Scientist: The target is an FeS assembly protein from Bacillaceae: MYNSIIVDYFSKPRHSGDMIDANRELKIGNSVCGDTIFMKIKVMDGKVVDAKYKAYGCATSLATADIFADYIIGKSIAEIGQLLTHEIDRMLGDLEPPQMHCLNILHDLFEQILSEA

The starting design is a 93-residue minibinder: RSLLEQLKELFRKIAEARPGELERFRRRFKELIMEIMEENGEELEERLAERVASEVLMQSPEVLRAFVRQAELNSHNAEDLARSAIRVYRASQ

The predicted pose of the binder on its target:
Amino acid sequence: MYNSIIVDYFSKPRHSGDMIDANRELKIGNSVCGDTIFMKIKVMDGKVVDAKYKAYGCATSLATADIFADYIIGKSIAEIGQLLTHEIDRMLGDLEPPQMHCLNILHDLFEQILSEA
Amino acid sequence: RSLLEQLKELFRKIAEARPGELERFRRRFKELIMEIMEENGEELEERLAERVASEVLMQSPEVLRAFVRQAELNSHNAEDLARSAIRVYRASQ
């Protein structure tokens, strides 16, 4: 069962697509059978001005990519870095046990965007 | 029609299915994902395929249409979409 946050972003993706002028790239996964996210981001003056992604996997992982993109757009890298672990853990709503790996995906995306200064 | 187009159409039909159509669509879904996976080098056990099909049929029309939309937005092939359906079953375990 998918919670309402996951259904919203899975059924109404906001940031699916490609970006020709991206200057940052994030990647989740490297397995044909695993969840895979390719995200392109444009950062200007320390602020995320746009993000687009292509993703393969379960509904929860596709929603995770879109939720992350939606969150970071309009924020500075510094603002993104202030988000606490328990705040990140709540971004996907209440997950069922088989969906919990998506929290690891979400944390990895945060780690990647913060590691590229 | 390609297997991808057949699978996408089946998702759409299931989303609008009448009760009397459900068993026919369940059988077709099972057969189609077994065929897709076999073409991609994996023999999907029939019992598993039946469980996957039954779980897909229990999804809301909104979620079912979203599988098709996501496949188009991400340029998924037939194997990608079939694996997304298989993960619906795993997520319900």

How does it sit?

Colleague: Its helices 4 and 5 and the loop between them face the target. Helix 4 lies along target V7, F10 and S11, while the loop and helix 5 meet target A55 through C58. All structures and binding outcomes here are computed, not measured.

Scientist: With Q59→K + R87→Y, would binding stay the same?

Colleague: No, it is predicted to fall sharply. Binder Q59 only grazes target Y2, but R87 forms a salt bridge with target D35 and rests against G57 and C58. Tyrosine lacks that charge, though the variant has no reliable pose and neither mutation can be singled out. The start remains our baseline.

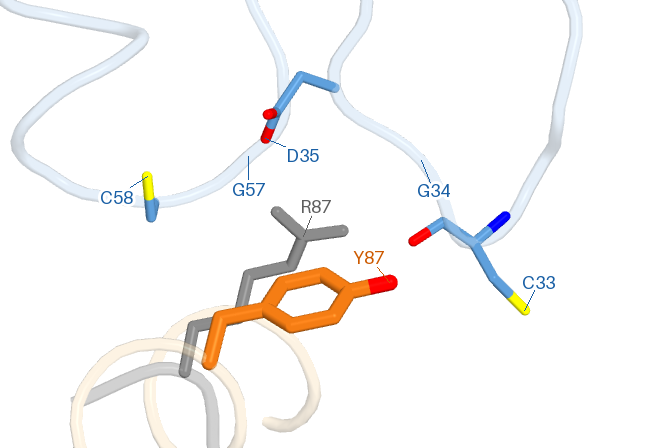
R87→Y laid onto the starting pose near target D35, G57 and C58, with the old side chain gray, the new one orange and target residues blue. Only one of the repeated predictions is pictured each time, with dashes for its possible hydrogen bonds; a bond that most other predictions lack is treated as absent in the text.

Scientist: Weaker or stronger with S75→E?

Colleague: Much stronger in the prediction, so it becomes the baseline. The loop serine hardly reaches target K54, whereas the longer, negative glutamate forms a salt bridge with it. Binder R87 also gains a hydrogen bond to target H101, while binder L73 loses its backbone bond to K54.

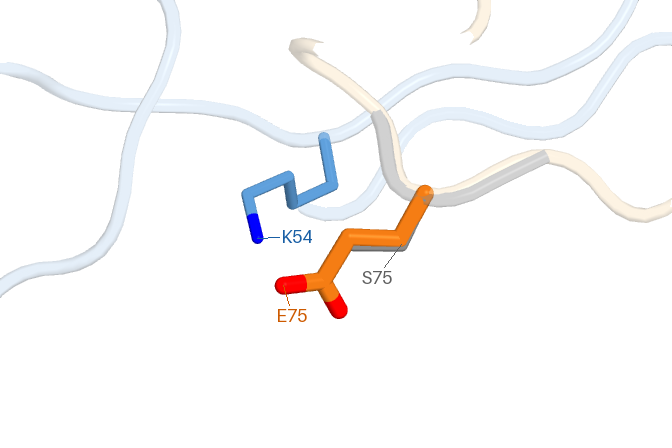
S75→E beside target K54.

Scientist: Is complex formation favoured or disfavoured by Q59→W?

Colleague: Strongly disfavoured, as modelled. Glutamine's light touch on target Y2 gives way to no dependable pose. This loop position may not accommodate a bulky ring, but the contacts don't establish that.

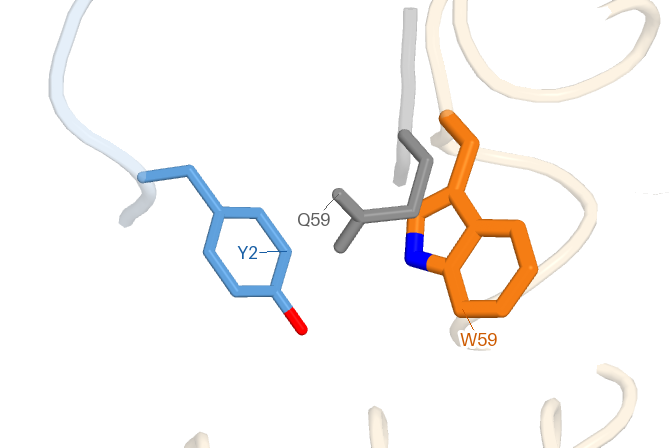
Q59→W beside target Y2.

Scientist: Is V63→A + A66→S an improvement over the baseline?

Colleague: No, a large predicted step backward. On helix 4, V63 nestles against target V7, and A66 against target F10 and S11. Shrinking one and making the other polar may weaken that packing, but the variant's placement is uncertain and the effects can't be separated.

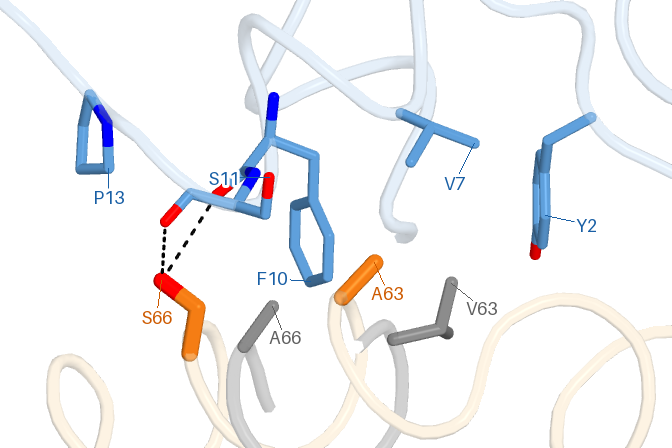
V63→A + A66→S near target V7, F10 and S11.

Scientist: How would you rate A66→G for affinity?

Colleague: Strongly negative, by the prediction. Without alanine's methyl group, the position scarcely meets target F10 and S11, and glycine may also loosen the helix. New packing by nearby binder residues on target P13 and K54 doesn't compensate.

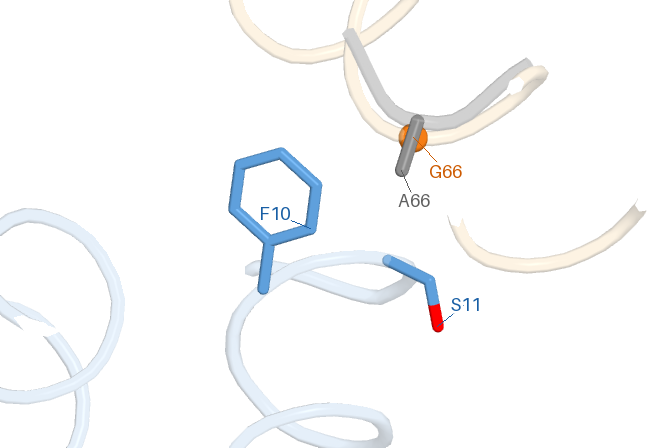
A66→G beside target F10 and S11.

Scientist: If A66→G + V88→S were the only difference from the baseline, would binding be unchanged?

Colleague: No, it is expected to increase, and both mutations carry forward. On helix 5, V88 just brushes target Y2, whereas serine hydrogen-bonds to the backbone of target A59. Binder A91 settles against target C58, although binder R87 loses its links to target D35 and H101. Since A66→G alone does badly, the credit goes to serine.

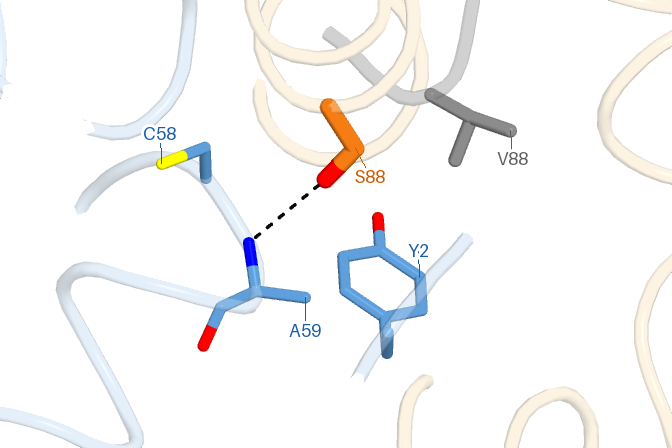
V88→S near target Y2, C58 and A59.

Scientist: Weaker or stronger with N74→Y + S88→L?

Colleague: Predicted to be far weaker, with no trustworthy pose. In the baseline, binder N74 touches target K54 and hydrogen-bonds to the backbone of A55, as binder S88 does to A59. Larger side chains probably disrupt this close polar fit, though the pair doesn't reveal each one's share.

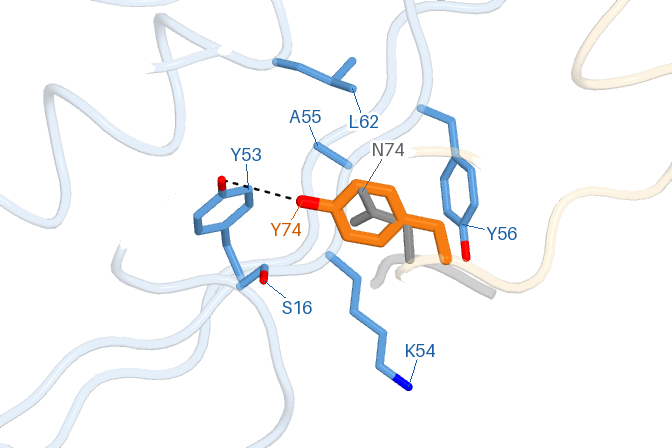
N74→Y near target K54, A55 and Y56.

Scientist: Does L73→Y favour or disfavour the complex?

Colleague: Neither, as computed. Both side chains lie against target P13 and S16 from helix 4. The variant adds hydrogen bonds to target S16 and the backbone of S11 without evident benefit, so leucine stays.

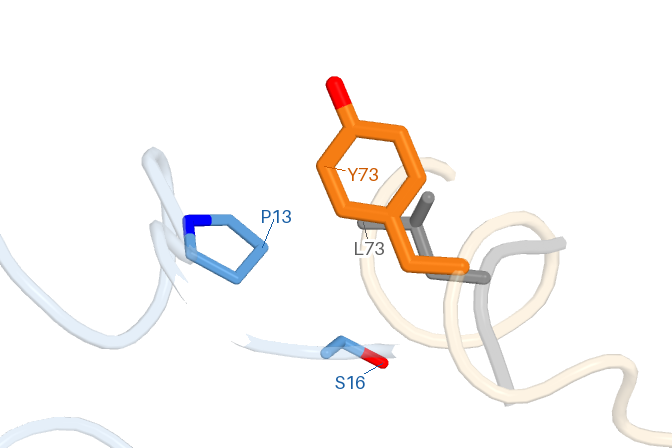
L73→Y beside target P13 and S16.

Scientist: Does A91→T improve on the baseline?

Colleague: No, predicted binding is on par. Threonine keeps this helix 5 position against target C58 and also reaches H101, but the added contact seems to matter little. Alanine stays.

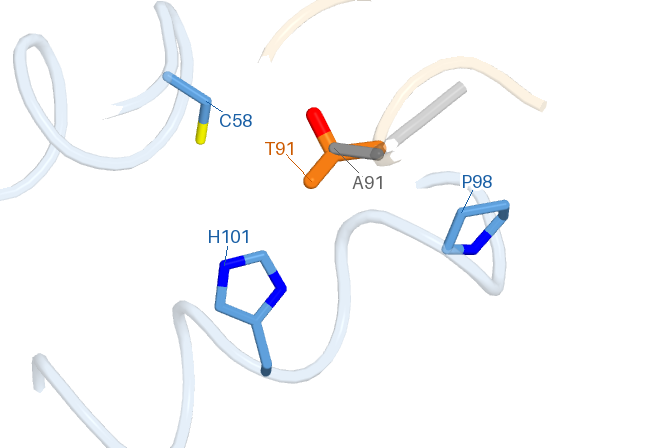
A91→T near target C58, P98 and H101.

Scientist: Positive, negative or null for affinity: S88→L alone?

Colleague: Very negative in the model. Leucine meets target Y2 but has no hydroxyl for the A59 backbone. Binder S84 also loses its hydrogen bond to target G57, and binder A91 leaves target C58, suggesting that the bulk pushes helix 5 out of place.

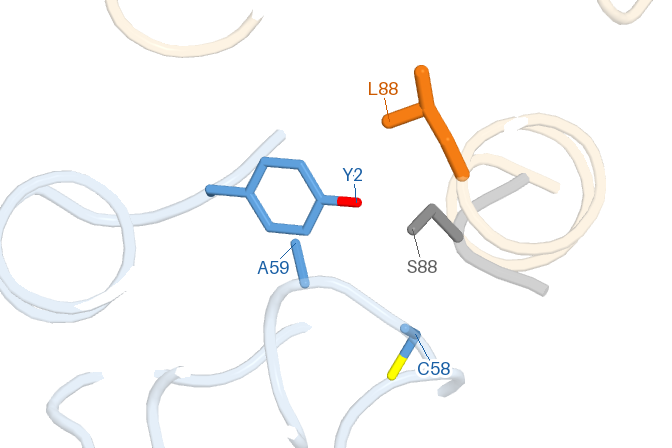
S88→L near target Y2, C58 and A59.

Scientist: Would binding remain the same with H76→W?

Colleague: No, it is predicted to increase, making this the baseline. Tryptophan keeps the loop histidine's hydrogen bond to the target A55 backbone and its packing against Y56, and extends to L62. The larger ring probably buries more nonpolar surface. Binder R87 also regains its salt bridge with target D35.

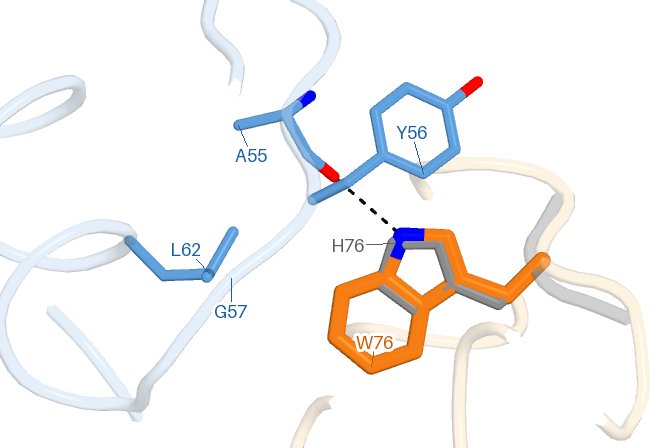
H76→W near target A55, Y56 and L62.

Scientist: Is the binder weaker or stronger with E75→N?

Colleague: Neither, by the prediction, so glutamate stays. Asparagine gives up the salt bridge and only skims target K54. Binder N74 also loses contact with that lysine, while binder L73 recovers its backbone bond to it. That may compensate, so charge alone may not explain glutamate's earlier advantage over serine.

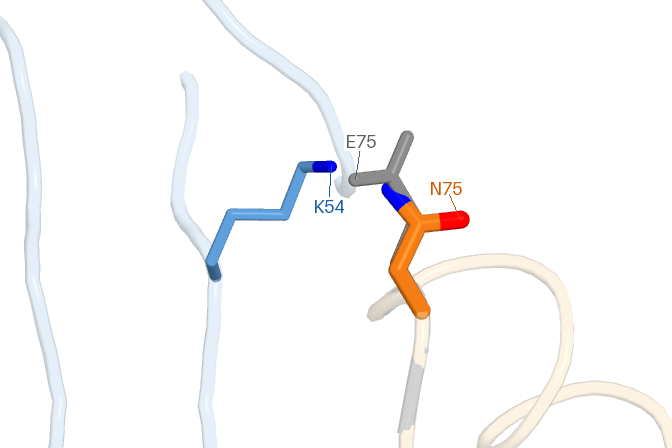
E75→N beside target K54.

Scientist: Is complex formation favoured by G66→M?

Colleague: It is heavily disfavoured, as modelled. Methionine presses against target F10 and S11, which glycine hardly reaches, and binder Y89 picks up target Y2. But binder E62 and V63 lose target V7, and V63 loses Y2 too. The long side chain seems to lever that part of helix 4 away.

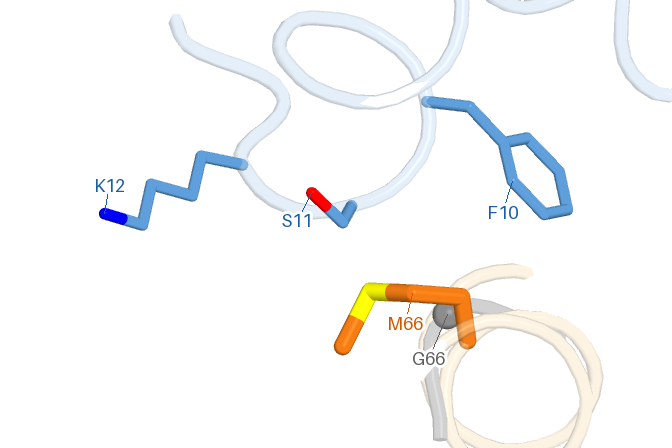
G66→M near target F10, S11 and K12.

Scientist: Is the R18→P variant an improvement?

Colleague: No, it is predicted to be level and isn't kept. Neither residue at this loop position contacts the target consistently. Binder R87 loses a hydrogen bond to the target C33 backbone at no apparent cost.

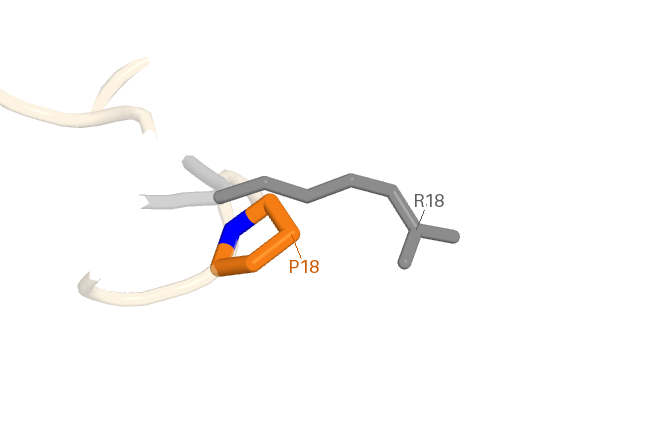
R18→P, with no target residue close enough to draw.

Scientist: How do you rate R69→W for affinity?

Colleague: Most likely null, as computed. Arginine on helix 4 grazes target S11 and P13, while tryptophan rests on P13. Binder R87 loses its salt bridge to target D35, possibly cancelling any gain. Arginine stays.

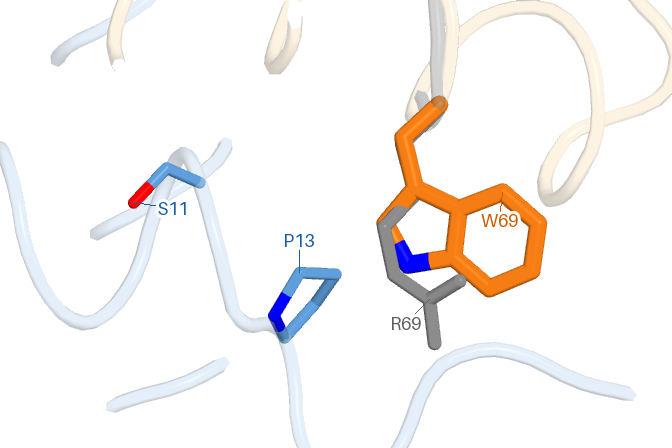
R69→W beside target S11 and P13.

Scientist: With only F67→Y changed, would binding stay the same?

Colleague: Yes, it is expected to be about equal, and the baseline stands. Either ring on helix 4 lies against target F10, so the hydroxyl seems tolerated. Binder V63 gains contact with F10, while binder N74 loses target K54.

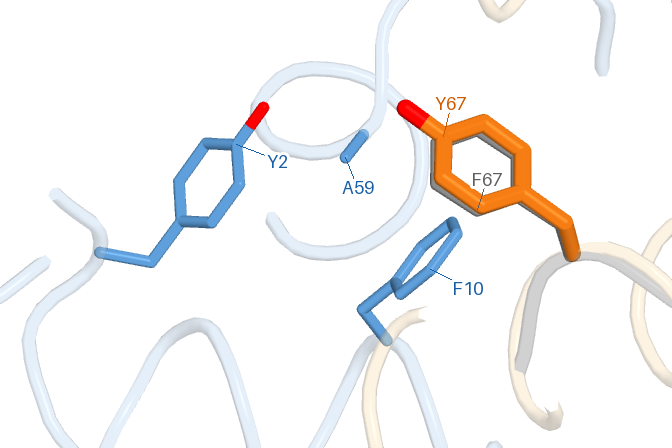
F67→Y near target Y2, F10 and A59.

Scientist: Weaker or stronger with E16→T?

Colleague: Neither, in the prediction, so it isn't retained. This helix 1 position has no lasting target contact before or after. Binder R87's salt bridge to target D35 disappears, again without a clear penalty.

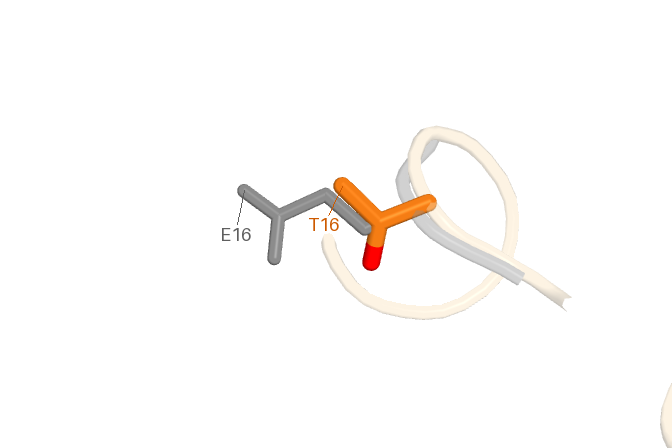
E16→T, with no target residue close enough to draw.

Scientist: Does W76→L favour or disfavour complex formation?

Colleague: It is predicted to disfavour it greatly. Leucine still touches target Y56 but loses L62 and the hydrogen bond to A55. Binder N74, D80 and R87 also lose their interactions with target K54, Y56 and D35, respectively. Histidine and tryptophan both offer a ring with an NH donor, so hydrophobicity alone appears insufficient.

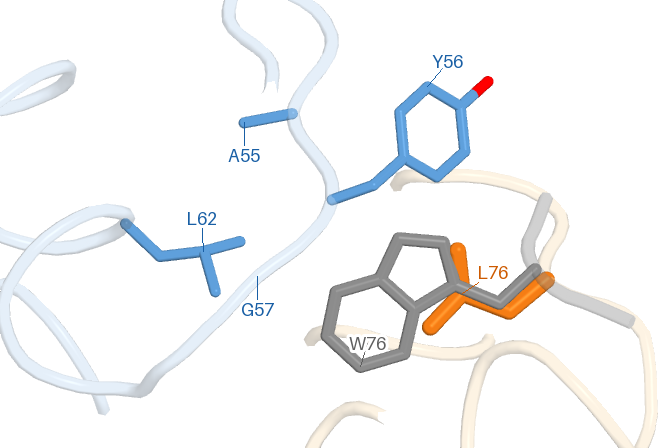
W76→L near target A55, Y56 and L62.

Scientist: Which design ranks best overall?

Colleague: The one with A66→G + S75→E + H76→W + V88→S, which has a confidently modelled interface and is predicted to bind far better than the start: RSLLEQLKELFRKIAEARPGELERFRRRFKELIMEIMEENGEELEERLAERVASEVLMQSPEVLRGFVRQAELNEWNAEDLARSAIRSYRASQ

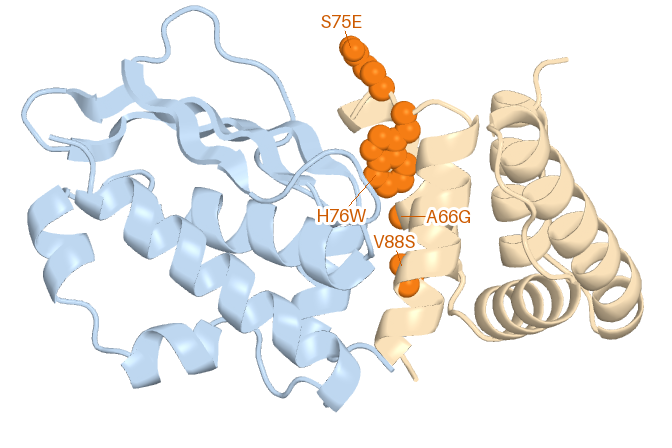
The final complex, with the target pale blue, the binder pale orange and side chains that differ from the start as orange spheres.

Scientist: So what does this target want from a binder?

Colleague: The predictions favour hydrogen bonds to its exposed backbone, with close packing around them. Binder Q70, N74 and S84 supply such bonds to target F10, A55 and G57. The clearest preferences are tryptophan at binder 76, bonding to target A55 while covering Y56 and L62, and a small, polar serine at binder 88 for target A59. Leucine is best avoided at both.

At binder 75, facing target K54, glutamate beats serine, and asparagine does about as well as glutamate. Binder R87 reaches target D35, but that salt bridge looks dispensable.

Along helix 4, the predictions favour keeping V63 against target V7 and an aromatic residue at 67 against target F10. Binder 66 should stay small: methionine fares badly, and although the best design has glycine, alanine wins their only direct comparison and is untested alongside S88. Tryptophan at binder 59 is also disfavoured, while larger side chains at 69, 73 and 91 add contacts without improving predicted binding.